User: The target is a PUA domain-containing protein from Candidatus Marsarchaeota group 2.

Target sequence: MVIKSWANLNFSTTIKYFKLHFISFKLSKQETDRFKVLLDYIGFDKKKDELWVLKIDKHLKAYLLNNKFPLLFEKDNCIFPTVIAAKTFEGYYSEAMVDQGAKPHILNGADLMAPGILSIDLKDSSNIVVIKSEDGAVLAVGRLVKDFIDSLNRKHGKVAENIHYLNDKLYRLLALRRGS

Starting nanobody, numbered sequentially along the chain: QVQLVESGGGLVQAGGSLRLSCAASGRIFRSFNMGWFRQAPGKEREIVGAIDGLSGETYYADSVRGRVTISRDYAQNTVYLQMNSLKPEDTAVYYCAAAIILLPDMVTPPELWDYWGQGTQVTVSS

Predicted structure:
Amino acid sequence: MVIKSWANLNFSTTIKYFKLHFISFKLSKQETDRFKVLLDYIGFDKKKDELWVLKIDKHLKAYLLNNKFPLLFEKDNCIFPTVIAAKTFEGYYSEAMVDQGAKPHILNGADLMAPGILSIDLKDSSNIVVIKSEDGAVLAVGRLVKDFIDSLNRKHGKVAENIHYLNDKLYRLLALRRGS
Amino acid sequence: QVQLVESGGGLVQAGGSLRLSCAASGRIFRSFNMGWFRQAPGKEREIVGAIDGLSGETYYADSVRGRVTISRDYAQNTVYLQMNSLKPEDTAVYYCAAAIILLPDMVTPPELWDYWGQGTQVTVSS
Repeated sequence: MVIKSWANLNFSTTIKYFKLHFISFKLSKQETDRFKVLLDYIGFDKKKDELWVLKIDKHLKAYLLNNKFPLLFEKDNCIFPTVIAAKTFEGYYSEAMVDQGAKPHILNGADLMAPGILSIDLKDSSNIVVIKSEDGAVLAVGRLVKDFIDSLNRKHGKVAENIHYLNDKLYRLLALRRGS
Repeated sequence: QVQLVESGGGLVQAGGSLRLSCAASGRIFRSFNMGWFRQAPGKEREIVGAIDGLSGETYYADSVRGRVTISRDYAQNTVYLQMNSLKPEDTAVYYCAAAIILLPDMVTPPELWDYWGQGTQVTVSS
């Protein structure tokens, strides 16, 4: 792999803009307790750790561990892990592995369709699924649709809605906002 | 919360090899992207290479491509930079750094790297 330059971007100005326009706030202990199950899973230490909220728009919030690590996001009152935090939540969420043909579509925001799935490991903890490529790379976070079992059995139709994927707008916002 | 400590720097003759180590502490280290930067006197800090925390893929600057290797020991929370065929122009302070998120194409400017070590001097004599 060759490291490529962002030579044509003014990173200083872009970083300053994102820090000024996307301000985070520390959650109280009571507000933090809303996420207790997820926080306990990752070993959140009430004495050392803090959860912060980044309000992006009316329907979109991100939750940052120690004001730096984007752990979760809330979209339309539903809580999802970020793709950045997928490895932190390893074993907690359902996981789907997709073939090489589905990978570029998932990375472009397409929903998870049954024919593209090589394997799926379901958890009953939530309707959230982490979508991975054959090599184990995290691609996206989705929400299982109501009749996903039928789609799996027929090997046809939608299994999950694609909510958040690598290099999507949320990912880029979180990357650019997090400068010192 | 996250601390990075470099070691392994020193004086080496041109053509020689050196392995730098970066010991990291912190609970979510496995998810972090790790990188090596260097800064020669009178020059700006430049990336040497990085390892992606999500995929494990490695990336190298053109100036060192083929001469360096980044590897990671998750059990010891340590990142290594193996440098071979060293040249006097490789003389610099080498910094370990961690970034929670990398930008597309894995080129992330120093301003977006979240944690930095103190640096270790590498001097390559002719």

Model: Every structure and binding outcome here is a prediction, with no measured affinity behind it.

User: What happens with lysine in place of the binder's Leu103 and alanine in place of Pro109, both in CDR3?

Model: Predicted binding is weaker. Neither the starting design nor this mutant settles into a reliable pose, so contacts cannot say why.

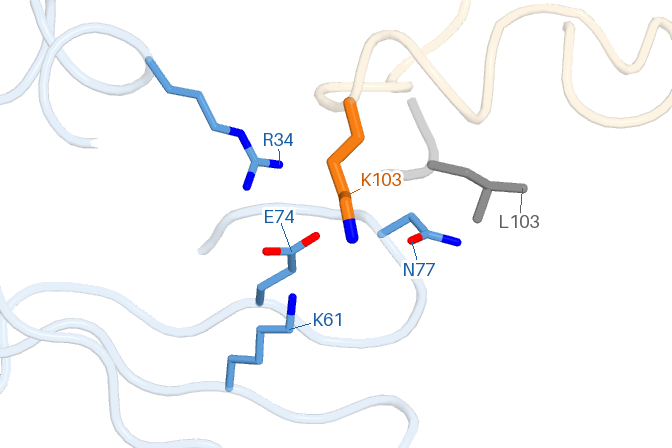
Lysine in place of Leu103 near target Arg34, Lys61 and Glu74, with the old binder overlaid on the new pose (old side chain gray, new orange, target residues blue). Each close-up shows one of several predicted models, with close polar atoms joined by dashes; some don't hold up in repeat predictions, and the text doesn't count them.

User: And in CDR1, threonine in place of Arg27 with arginine in place of Ser31?

Model: This mutant is predicted to bind worse than the start. The edits move a positive charge along the loop, but its placement on the target stays uncertain.

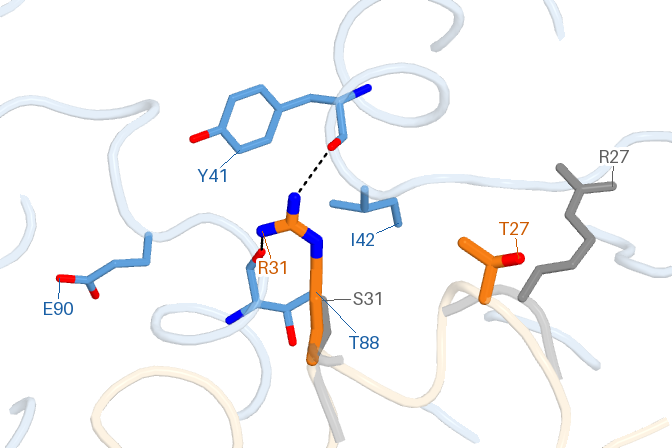
Threonine in place of Arg27 and arginine in place of Ser31, overlaid near target Tyr41, Thr88 and Glu90.

User: Isoleucine in place of Leu112 and leucine in place of Asp114?

Model: Predicted affinity decreases. CDR3 trades a negative charge for a hydrophobic side chain, and no dependable interface emerges.

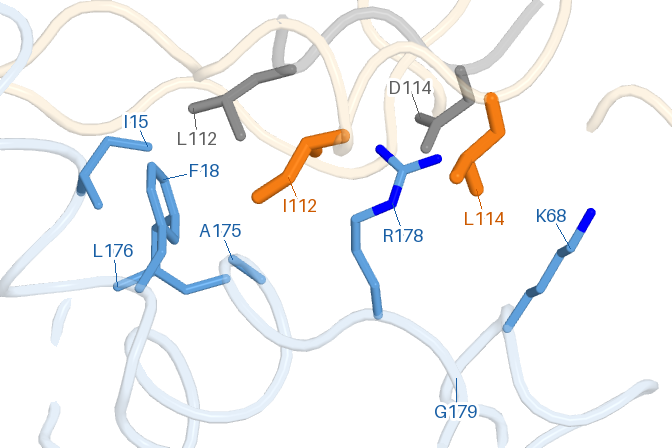
Isoleucine in place of Leu112 and leucine in place of Asp114, near target Ile15, Lys68 and Arg178.

User: What about glycine in place of Ser31 and lysine in place of Tyr115?

Model: The pair is predicted to be deleterious. CDR1 loses a hydroxyl and CDR3 an aromatic ring, though the pose is too uncertain to tell which matters.

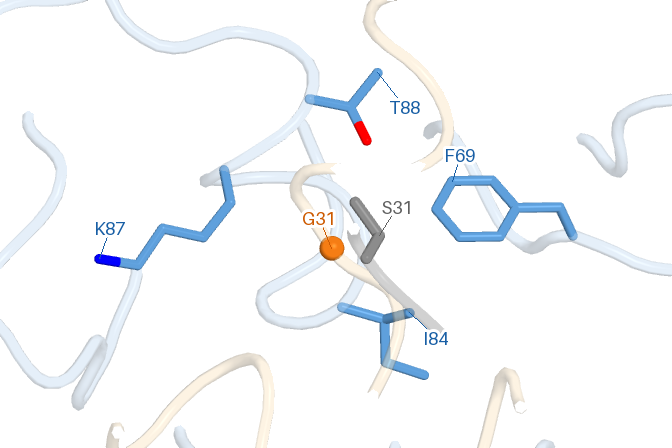
Glycine in place of Ser31, near target Ile84, Lys87 and Thr88.

User: Glycine in place of Ser31 again, with lysine in place of Arg27?

Model: Predicted binding is weaker, even though lysine preserves the charge. There are no trustworthy contacts to compare.

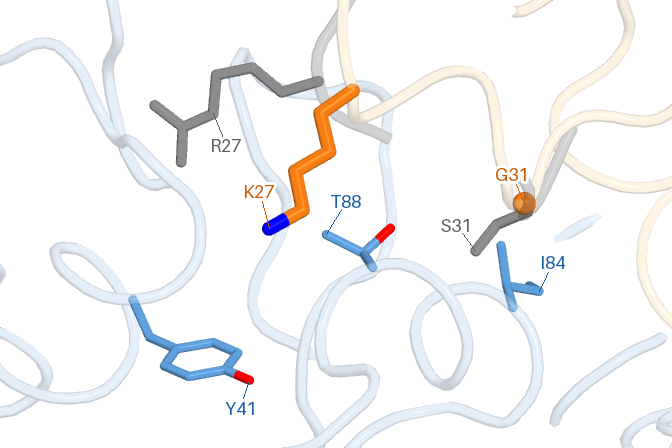
Lysine in place of Arg27 and glycine in place of Ser31, overlaid near target Tyr41, Ile84 and Thr88.

User: Proline in place of Arg30 and threonine in place of Val107?

Model: The mutant is predicted to bind worse. Proline restricts the CDR1 backbone and threonine makes CDR3 more polar, but the binding mode remains unresolved.

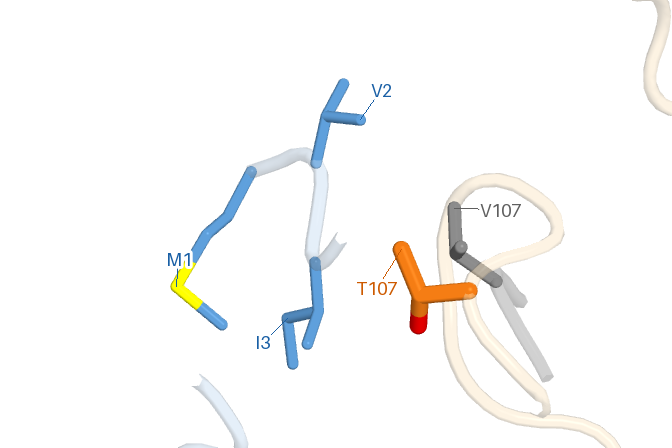
Threonine in place of Val107, overlaid near target Met1, Val2 and Ile3.

User: Asparagine in place of Arg27 and leucine in place of Pro104?

Model: Predicted affinity decreases. CDR1 gives up a charge and CDR3 a rigid residue, with no clear pose to explain the result.

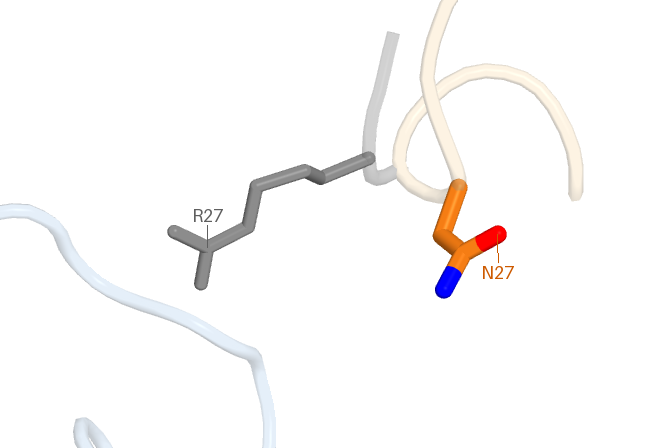
Asparagine in place of Arg27, overlaid, with no target residue near enough to draw.

User: Lysine in place of Ile28 and, in CDR2, alanine in place of Ser55?

Model: These edits are predicted to be deleterious. The pose is again unreliable, so the starting design remains the baseline.

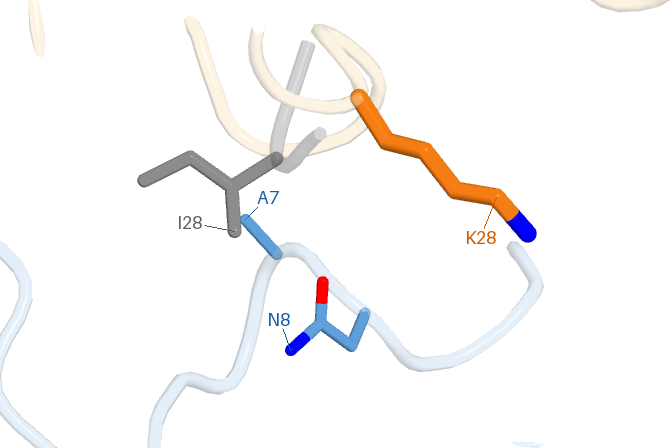
Lysine in place of Ile28, overlaid near target Ala7 and Asn8.

User: How about phenylalanine in place of both Ile28 and Leu112?

Model: Predicted binding is much stronger, and this becomes the baseline. A defined pose appears, with the binder's Phe112 resting against target Phe11 and Ile15 while its backbone hydrogen-bonds to target Arg178. The binder's Phe28 has no consistent contact here. Larger hydrophobic surfaces may help seat the loops, but this mutant cannot separate the two edits.

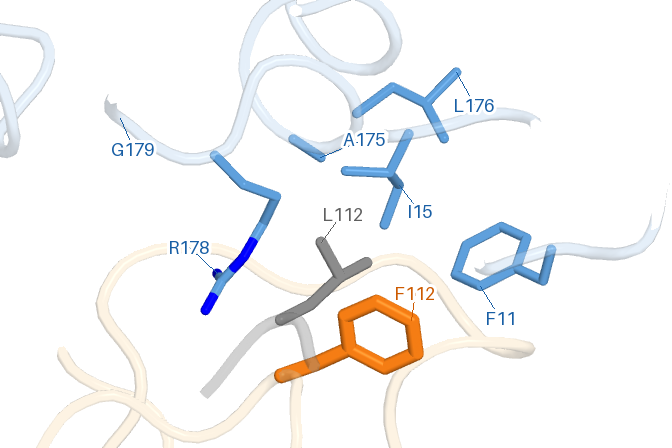
Phenylalanine in place of Leu112, near target Phe11, Ile15 and Arg178.

User: From there, methionine in place of Arg27?

Model: Predicted affinity decreases sharply. The binder's Arg27 forms a salt bridge with target Asp49, whereas methionine only grazes Asp49 and Leu65. The hydrogen bond from binder Ser31 to target Thr88 also disappears, suggesting that the charge pair helps hold CDR1 in place.

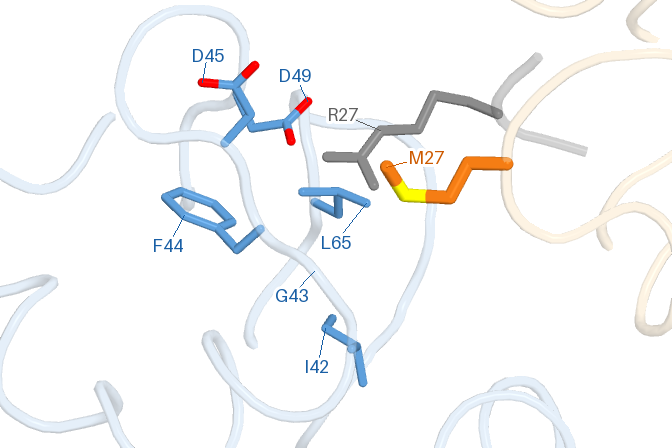
Methionine in place of Arg27, near target Asp49 and Leu65.

User: Serine in place of Arg30, with arginine in place of Pro109?

Model: The mutant is predicted to bind better, and both edits carry forward. The binder's Arg30 salt bridge to target Glu90 is gone, and serine merely brushes target Lys87 and Thr88. Arg109 lightly touches target Ile15 and Tyr17, where proline had no stable contact. The benefit may be indirect, since binder Phe28, Ser31 and Met106 gain packing against target Phe89, Thr88 and Leu176, respectively.

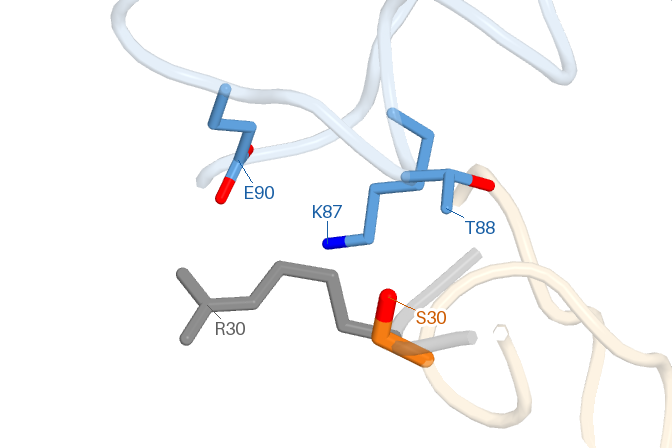
Serine in place of Arg30, near target Lys87, Thr88 and Glu90.

User: Histidine in place of Ser31 and tryptophan in place of Met106?

Model: Together they are predicted to be strongly deleterious. Serine fits against target Ile84, Lys87 and Thr88, hydrogen-bonding to the last. Histidine instead lies against Phe69 and Lys87 and bonds to the Ile84 backbone. Tryptophan keeps methionine's contacts with target Ala175 and Leu176 but trades Tyr17 for Arg178.

Meanwhile, binder Phe29 replaces Phe28 against target Leu65, Phe69 and Thr88. Extra bulk may be rearranging CDR1, though either edit could be responsible.

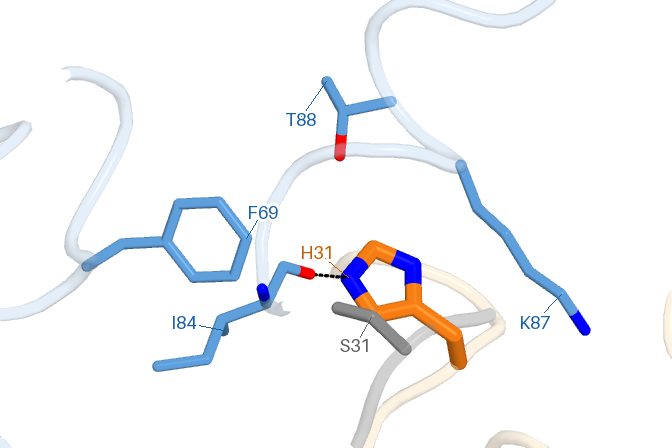
Histidine in place of Ser31, near target Phe69, Ile84, Lys87 and Thr88.

User: Tryptophan in place of Asp114?

Model: Predicted binding is far weaker. The binder's aspartate pairs with target Arg178, while tryptophan just skims target Lys68. Backbone hydrogen bonds from binder Ile101 and Phe112 to Arg178 vanish too, as does binder Phe32's packing on target Phe69. The negative charge probably positions Arg178 for its other partners.

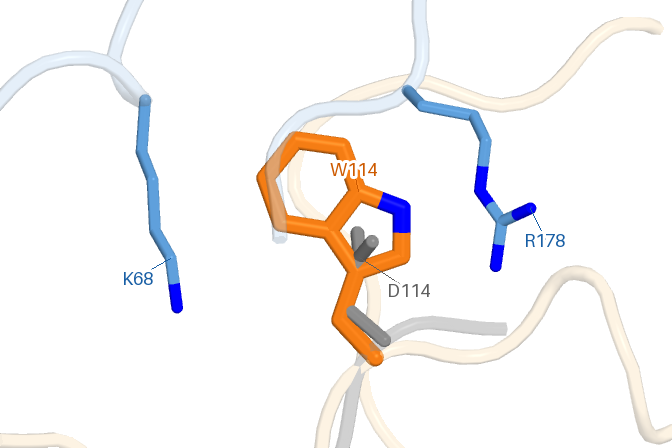
Tryptophan in place of Asp114, near target Lys68 and Arg178.

User: Tyrosine in place of both Leu102 and Leu103?

Model: This mutant is predicted to bind much worse. Position 102 keeps its backbone hydrogen bond to target Tyr171. However, binder Leu103 nestles among target Tyr17, Tyr171, Arg172, Ala175 and Leu176, and tyrosine retains only Arg172, suggesting a poor fit for a polar-tipped ring.

The binder's Leu54 and Ile101 also lose backbone hydrogen bonds to target Val138 and Arg178. New packing by binder Arg109 and Phe112 on target Phe11 apparently cannot compensate.

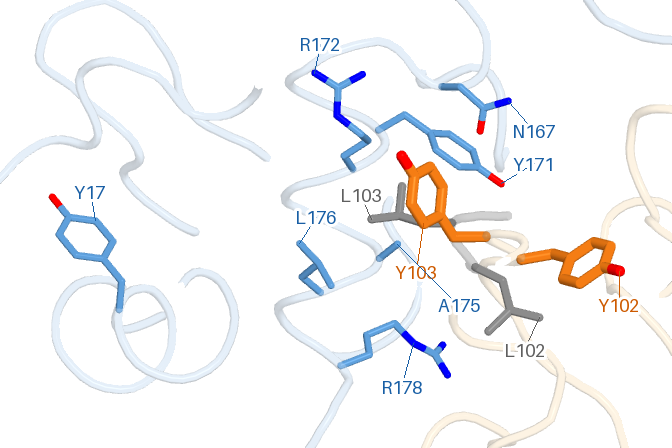
Tyrosine in place of Leu102 and Leu103, near target Tyr171, Arg172, Ala175 and Leu176.

User: What about isoleucine in place of Phe28, restoring the original residue?

Model: Predicted affinity decreases greatly. In the baseline, the ring covers target Leu65, Phe69, Thr88 and Phe89, while isoleucine makes no lasting contact. Binder Phe29 moves onto much of that patch, but the backbone hydrogen bonds from binder Leu54 and Ile101 are lost. This single edit shows that Phe28 matters here, probably because its broad ring spans the patch.

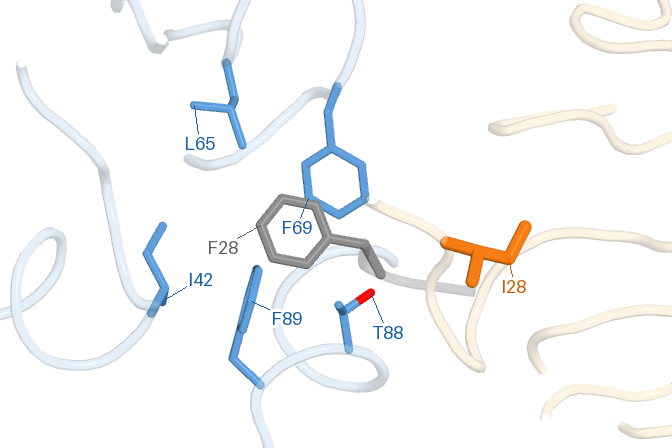
Isoleucine in place of Phe28, near target Leu65, Phe69, Thr88 and Phe89.

User: Proline in place of Ile100 and lysine in place of Pro104?

Model: Predicted binding is much weaker, and the pose shifts. Pro100 presses against target Phe69, which isoleucine only brushed, but Lys104 loses proline's contacts with target Ile3, Ser5, Trp6 and Asn167. Despite new contacts elsewhere, binder Leu54 leaves target Val83 and Val138, and binder Ile101 loses its bond to Arg178. Moving a proline plausibly reshapes CDR3.

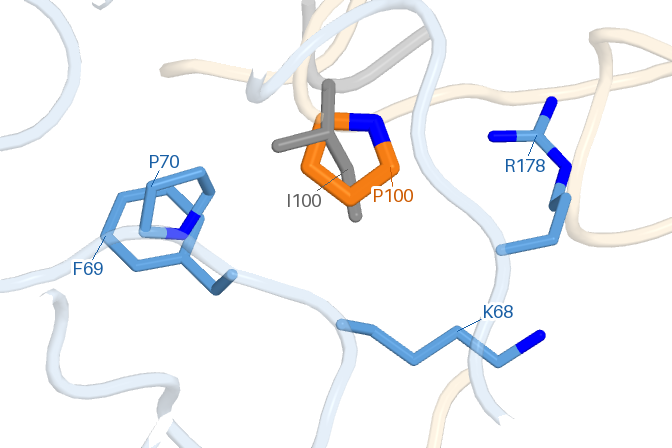
Proline in place of Ile100, near target Lys68, Phe69 and Pro70.

User: Leucine in place of Gly56, in CDR2?

Model: This edit is predicted to be beneficial and joins the baseline. Glycine makes no steady contact, whereas leucine lies against target Gly136 and Ala137. Those small residues likely leave room for a nonpolar side chain to add packing.

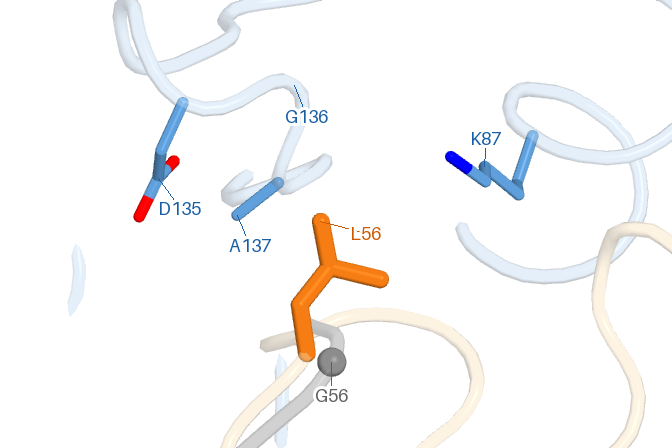
Leucine in place of Gly56, near target Gly136 and Ala137.

User: Which design is best overall?

Model: That last mutant, carrying Phe28, Ser30, Leu56, Arg109 and Phe112. It is predicted to bind far better than the start, with a confidently modelled interface.

Final sequence: QVQLVESGGGLVQAGGSLRLSCAASGRFFSSFNMGWFRQAPGKEREIVGAIDGLSLETYYADSVRGRVTISRDYAQNTVYLQMNSLKPEDTAVYYCAAAIILLPDMVTRPEFWDYWGQGTQVTVSS

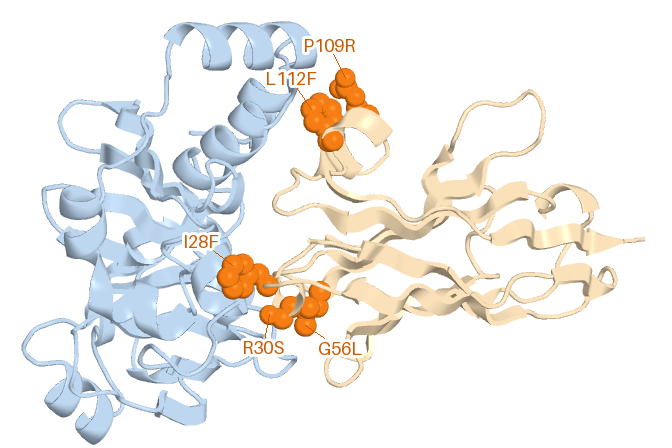
The final complex, target pale blue and binder pale orange, with side chains that differ from the start as orange spheres.

User: What does this target want from a binder?

Model: The predictions favor hydrophobic packing held by two salt bridges, from binder Arg27 to target Asp49 and from binder Asp114 to target Arg178. In CDR1, they favor phenylalanine at 28 against the target's Leu65, Phe69 and Phe89, with a small serine at 31 bonding to Thr88. In CDR2, Leu54 packs near target Val83 and bonds backbone to backbone with Val138, while leucine at 56 covers Gly136 and Ala137. In CDR3, Ile101, Leu103 and Met106 supply nonpolar contact along the target helix around Ala175.

The predictions disfavor replacing either salt bridge with a hydrophobic residue, or returning position 28 to isoleucine. Bulky rings at 31, 102, 103 and 106 and moving the CDR3 proline also look unfavorable, though that evidence comes only from paired edits.